Scientist: The target is an acyltransferase from Bacillaceae: MILQEEIKGLTTKVFGKNNQLIYDEESFIFKNAELKITGSNNKIHIGKGTKLSNILIHIRGSNNEIMIGEDTDLIGHILLKGKKQSIKVGDRTTFKNVYLLSQEGKNITIGADCMFSYDIAVRTTDAHSVLDLETNERLNGAKDVVIGNHVWVAASCLISKGAVIPDDTIIGARSVVTKPFSEAHTTIAGSPAKIIKTGTTWSRERL

The starting design, our first template, is a 75-residue minibinder: DDDDDLGFDFDAIDNDEAREESKEAVAKAKKAGRKITGLGLFIRELEDDDDEVKLYIFQIRFADGTVLLIKTTSN

A model of the two together, with the target as the first chain:
């Protein structure tokens, strides 16, 4: 029996101890948004003016943190599985449809003013192990993903563990990003992604 | 200056964990210099199998317009 409506446009299913949601009461816009938590001591902060629509935010584990900045507009699926992980999304960043997975104690950080298209995945892990045949050591351990400010991620990209994407990068459609890049103002593309042009920037404006 | 607990009776929270979490959150906010303008408690019974599980939702409203919700289930 549900006796009270909590937040208009946001369905919550929370199980566990000390799970915290911080939001601005006057400026949120939620439409068909869902929050699921199974675990304890998780914290979700949603900045003022942020629109969450057609999105699932799902935490399976404990001591995780999600920080969503101000004036963002996000559609997709945010998933944390495990302990002591964070996903951070900077101010004014937009997702047309994006899957974020943080697992194995590794974090995703996305800067401000980014534009993500659809059919995009960002993952800290491959989940299963690739082993060296002789030593039996795991070769594909999880790693953080760091995406800077003012990055345009075109459709159908995979941004994989260990990716570091500098400010003002353009990632061409259907790219697979698997390594750190250090030079800002570049266009990268391909599988695996490589710099295909330098001295570039982008704008939301259609000239 | 103002009574930061606003006359809220924490002993009315009938779950030990939820009560202590709520007290700790208020104390932490005061230590951080945050001005609290409202405290609330909502209890929702979850429709589940044979188990009677309650969801405790403690609310802190701040002067800057932000809201903190702390959610704890009784099991």
């Amino acid at each position: 029996m549900i006796l009270q409506e909590e937040i208009k446009g946001l369905t919550t299913k929370v199980f566990g101890k000390n799970n915290q949601l911080i939001y601005d009461e006057e400026s949120f816009i939620f439409k068909n948004a869902e929050l699921k938590i199974t675990g304890s001591n998780n914290k979700i902060h949603i900045g003022k003016g942020t629109k969450l629509s057609n999105i699932l935010i799902h935490i399976r584990g404990s001591n995780n943190e999600i920080m969503i900045g101000e004036d963002t507009d996000l559609i997709g699926h945010i998933l944390l599985k495990g302990k002591k992980q964070s996903i951070k999304v900077g101010d004014r960043t937009t997702f047309k449809n994006v899957y974020l997975l943080s697992q194995e104690g590794k974090n995703i950080t996305i800067g401000a003013d980014c534009m993500f298209s659809y059919d995009i995945a960002v993952r800290t892990t491959d989940a299963h192990s690739v082993l060296d045949l002789e030593t039996n050591e795991r070769l594909n351990g999880a790693k953080d993903v760091v995406i800077g400010n003012h990055v345009w991620v075109a459709a159908s990209c995979l941004i994989s563990k260990g990716a570091v994407i500098p400010d003002d990068t353009i990632i061409g459609a259907r790219s697979v990003v698997t390594k750190p890049f250090s030079e800002a103002h570049t266009t990268i593309a391909g599988s695996p992604a490589k710099i295909i042009k330098t001295g570039t920037t982008w704008s939301r404006e259609r000239l | 200056d103002d009574d930061d607990d606003l006359g809220f009776d924490f002993d009315a929270i009938d779950n030990d964990e939820a009560r202590e979490e709520s007290k700790e959150a208020v104390a932490k906010a005061k230590k951080a210099g945050r001005k609290i303008t409202g405290l609330g408690l909502f209890i929702r019974e979850l429709e589940d199998d044979d188990d009677e599980v309650k969801l405790y939702i403690f609310q802190i409203r701040f002067a800057d317009g932000t809201v903190l919700l702390i959610k704890t289930t009784s099991n």

How does it sit?

Colleague: Every structure and binding effect here, however plausible, is computed rather than measured. The binder's third strand pairs with a target edge strand, with backbone hydrogen bonds linking the binder stretch G65–T73 to the target stretch G16–E25. Salt bridges flank this pairing, from binder E17 to target K17 and from binder R61 to target E25.

Scientist: Could R61P, in the second strand, boost predicted affinity?

Colleague: No, it is predicted to reduce binding greatly. Arginine pairs with target E25, whereas the variant has no reliable placement. Proline removes both the charge and a backbone NH, probably disturbing the strand too.

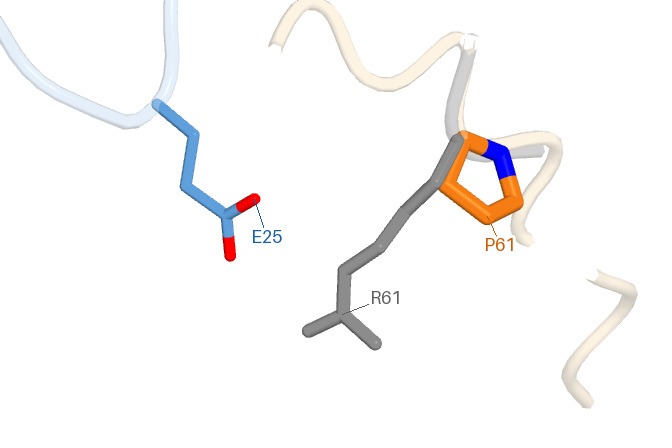
R61P overlaid on the template's pose near target E25, with the old side chain gray, the new one orange and target residues blue. These views use one predicted model apiece and draw its polar contacts as dashes; only those that persist from model to model count as bonds in the text.

Scientist: Is L55N tolerated without loss of affinity?

Colleague: No, predicted affinity falls sharply. Both second-strand side chains only graze target V14, though binder T73 loses its hydrogen bond to target K17. The contacts explain little; polar asparagine may upset the binder's own packing.

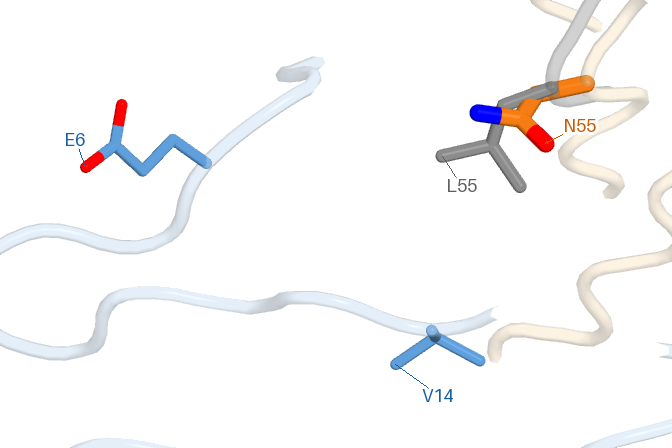
L55N beside target E6 and V14.

Scientist: If I70L were adopted in the third strand, would it be worth keeping?

Colleague: No, modelled binding declines. Packing shifts from target Q20 to N18, and binder T73 again loses its bond to target K17. Leucine and isoleucine are isomers, so shape seems to matter.

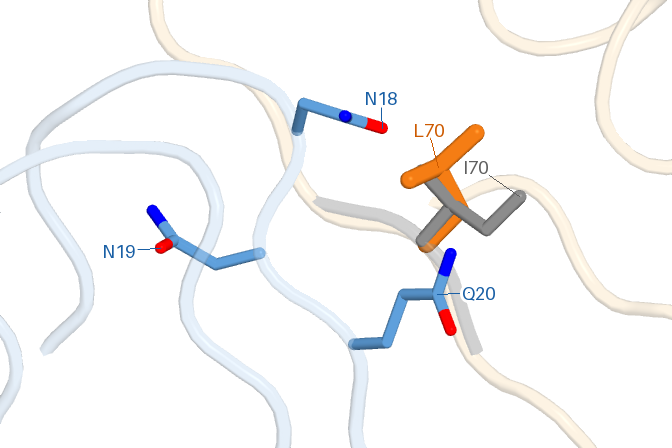
I70L with target N18, N19 and Q20.

Scientist: Would R44F make predicted binding weaker than the template's, or stronger?

Colleague: It is expected to be far weaker. This first-strand arginine only brushes target M1, L3 and T12, yet phenylalanine leaves the binding mode uncertain. Such light contacts don't explain the loss.

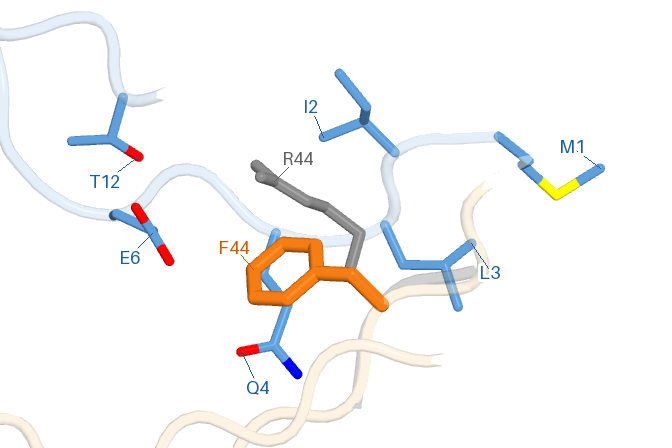
R44F overlaid on the template's pose near target M1, L3, E6 and T12.

Scientist: Would L69F hurt the binder's grip?

Colleague: Yes, it is predicted to weaken it severely. Leucine, midway along the pairing strand, rests against target L21 and Y23 and bonds to L21's backbone. The variant finds no convincing fit, perhaps because the ring is too bulky.

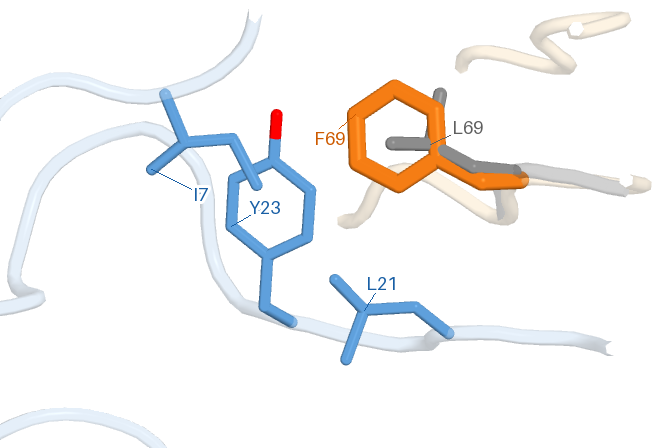
L69F overlaid on the template's pose near target I7, L21 and Y23.

Scientist: Is L68K, next door, expected to strengthen binding?

Colleague: No, computed binding gets much weaker. Leucine lies against target Q20 and I22, while the variant cannot be placed with confidence. A flexible, charged side chain probably covers that patch poorly.

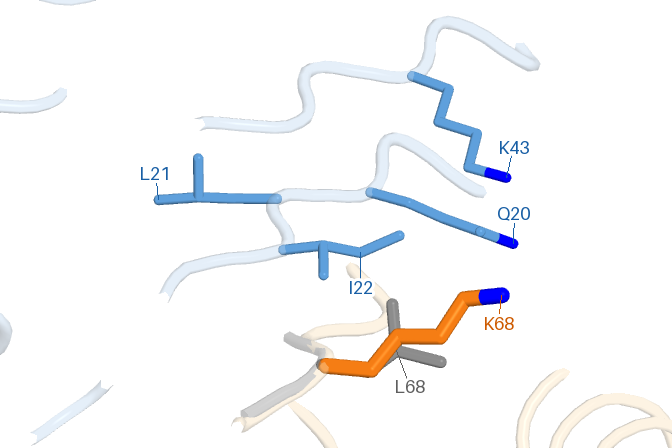
L68K overlaid on the template's pose near target Q20, I22 and K43.

Scientist: Could T73S, at that strand's end, boost modelled affinity?

Colleague: No, binding is expected to stay about level. Serine keeps threonine's packing on target F15 and its hydrogen bonds to G16 and K17, so the methyl seems dispensable. Binder L55 and N75 gain contacts without evident benefit, and the template keeps threonine.

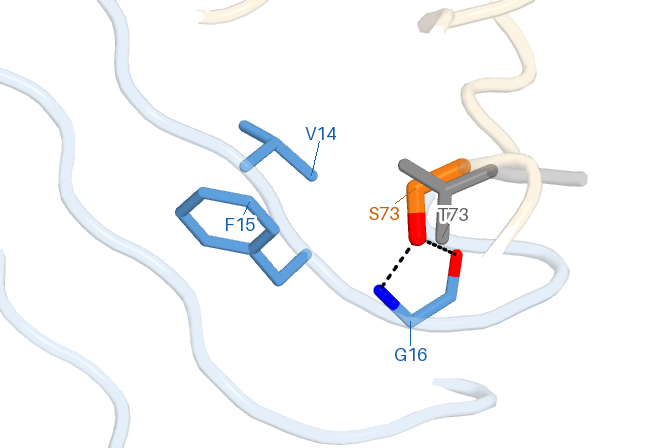
T73S with target V14, F15 and G16.

Scientist: Is T72Y tolerated?

Colleague: No, much of the predicted affinity is lost. Threonine touches target K17 and hydrogen-bonds to the backbone of N18. Tyrosine yields no dependable pose, suggesting little room beside this target loop.

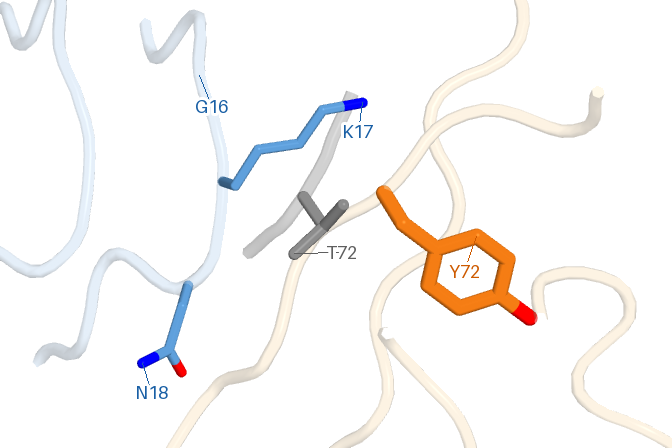
T72Y overlaid on the template's pose near target G16, K17 and N18.

Scientist: Would I70T be worth keeping?

Colleague: No, modelled binding declines steeply. Threonine retains target Q20 and adds N18, so contacts alone don't explain it. Taken with I70L, this suggests that both isoleucine's shape and its hydrophobicity matter.

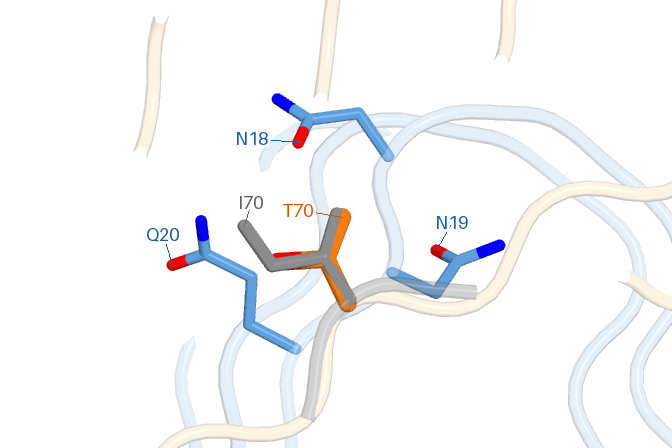
I70T with target N18, N19 and Q20.

Scientist: Would E17R, in the first helix, make computed binding weaker or stronger?

Colleague: It is predicted to be weaker. The salt bridge to target K17 gives way to neighbouring positive charges, which presumably repel. Binder I70 also loses contact with target Q20.

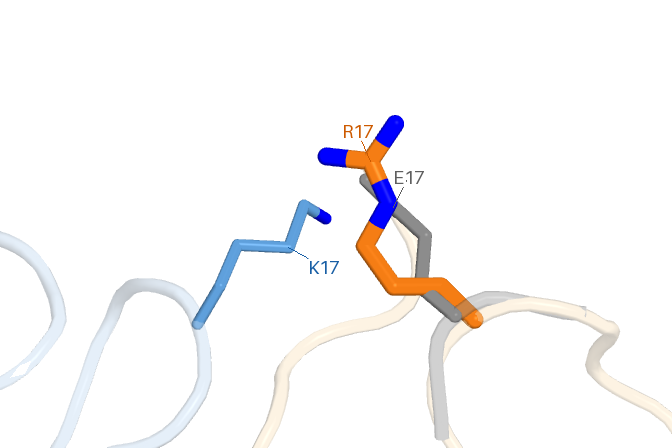
E17R beside target K17.

Scientist: Would L68Y, back in the pairing strand, hurt the grip?

Colleague: Yes, a large loss is expected. Leucine fits against target Q20 and I22, but tyrosine, like lysine, gives no trustworthy placement, suggesting that a compact aliphatic side chain suits the patch.

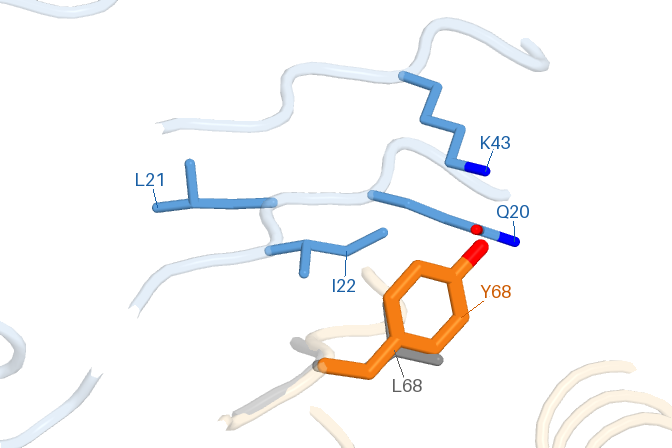
L68Y overlaid on the template's pose near target Q20, I22 and K43.

Scientist: Does V67G strengthen predicted binding?

Colleague: No, computed binding gets far weaker. Valine pairs with target Y23's backbone and nestles against Y23 and E25. With glycine no clear pose emerges, plausibly because that packing vanishes and the strand loosens.

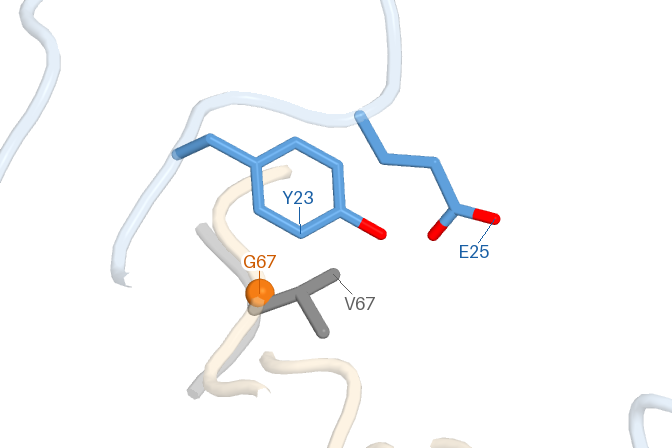
V67G with target Y23 and E25.

Scientist: Could K71L, in the same strand, boost modelled affinity?

Colleague: Yes, it is predicted to boost binding, and this variant becomes the template. Leucine keeps the packing on target V14 and the backbone bonds to N18 and N19, but gives up lysine's salt bridge to E6 and hydrogen bond to T12. Binder R44 now engages both of those residues, and binder F42 meets target E6. Lysine may be costly to bury here.

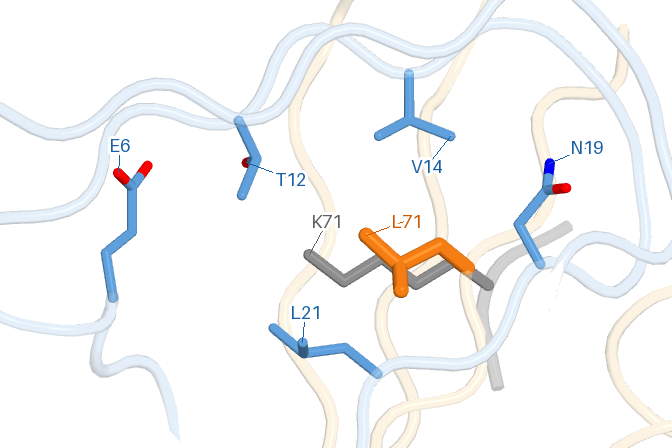
K71L with target E6, T12, V14, N19 and L21.

Scientist: Is L71I tolerated without loss of affinity?

Colleague: Yes, with predicted affinity about unchanged. Isoleucine preserves the contact with target V14 and the backbone pairing, although binder R44 loses its hydrogen bonds to target T12. Leucine stays.

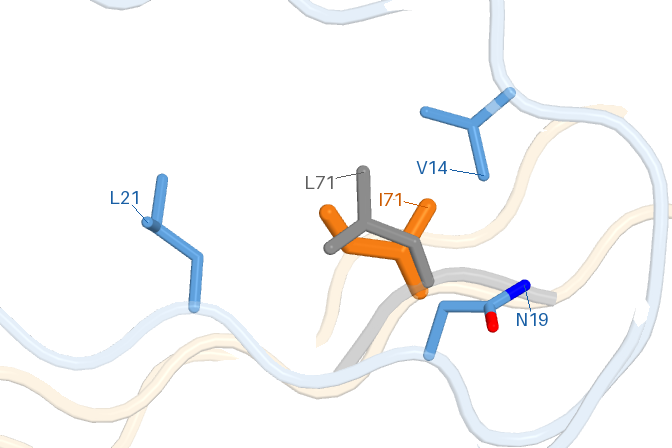
L71I with target V14, N19 and L21.

Scientist: If L71S were adopted, would it be worth keeping?

Colleague: Not especially; modelled binding barely changes, so leucine remains. Serine keeps the backbone pairing but loses target V14, and binder R44 loses its bonds to target E6 and T12. The earlier gain therefore seems to come more from removing lysine than from those contacts.

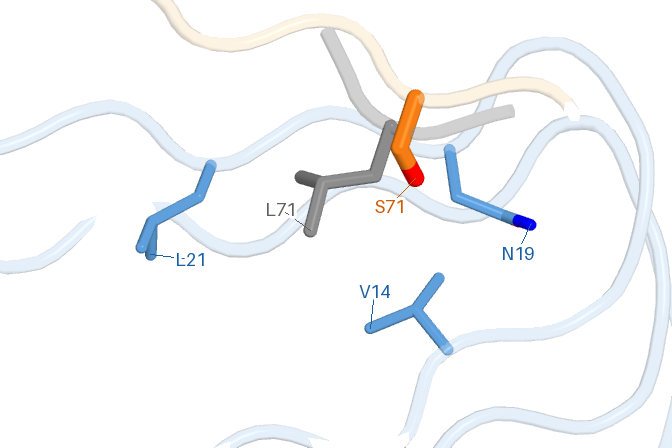
L71S with target V14, N19 and L21.

Scientist: Would L69K make predicted binding weaker than the template's, or stronger?

Colleague: It is expected to be weaker. Leucine now contacts target I7, L21 and Y23. Lysine keeps I7, Y23 and the backbone pairing but no longer packs against L21, and its charge probably suits this hydrophobic patch poorly.

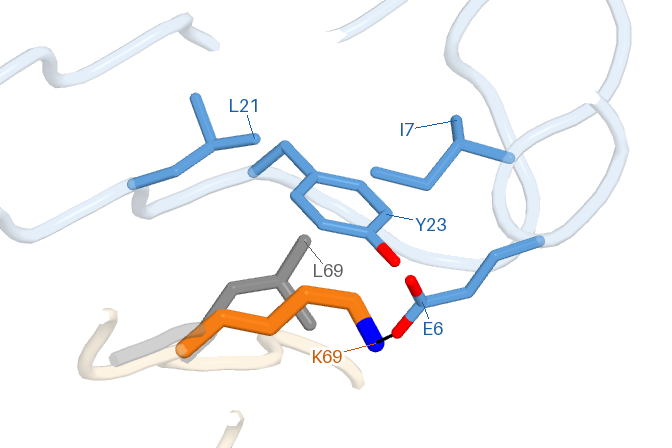
L69K with target E6, I7, L21 and Y23.

Scientist: Would Q59R, in the second strand, hurt the grip?

Colleague: No, it is predicted to improve it, and the mutation joins the template. Glutamine scarcely reaches target Y23, whereas arginine lies against target L3. Its longer side chain may extend the interface toward the target's N-terminus; no salt bridge appears.

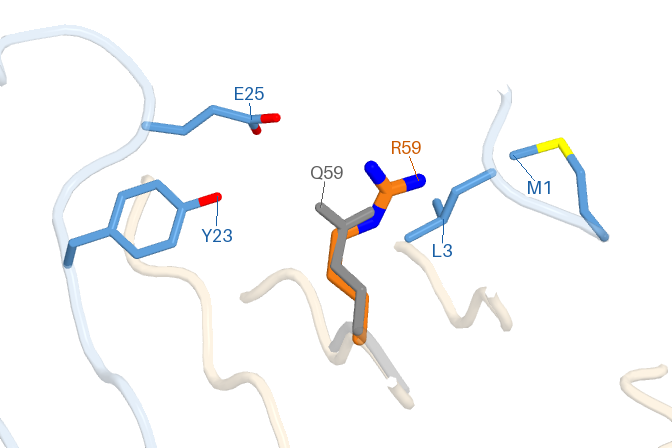
Q59R with target M1, L3, Y23 and E25.

Scientist: Which design is best overall?

Colleague: K71L+Q59R, with a confidently modelled interface and far better predicted binding than the start: DDDDDLGFDFDAIDNDEAREESKEAVAKAKKAGRKITGLGLFIRELEDDDDEVKLYIFRIRFADGTVLLILTTSN

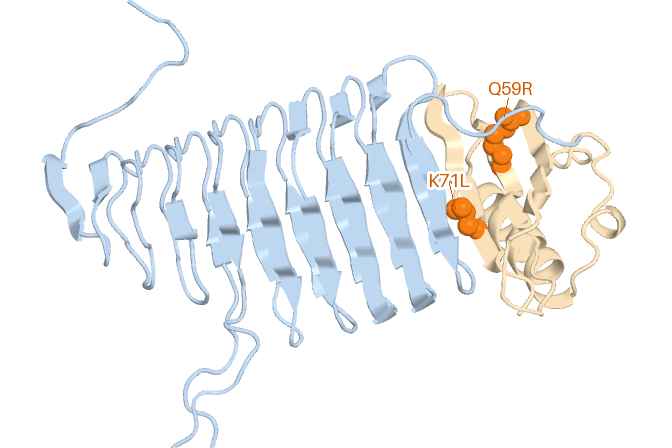
The final complex, with the target pale blue, the binder pale orange and the K71L+Q59R side chains as orange spheres.

Scientist: What does this target want from a binder?

Colleague: The predictions favor a strand paired along target G16–E25, carrying aliphatic V67, L68, L69 and I70, then threonine at 72 and threonine or serine at 73. At binder position 71, leucine, isoleucine and serine all appear preferable to lysine. Around that strand, the predictions favor binder E17 opposite target K17, R61 opposite target E25 and R59 against target L3, with binder R44 and L55 retained. They argue against proline at 61, glycine at 67, lysine at 68 or 69, bulky aromatics at 44, 68, 69 or 72, and positive charge facing target K17.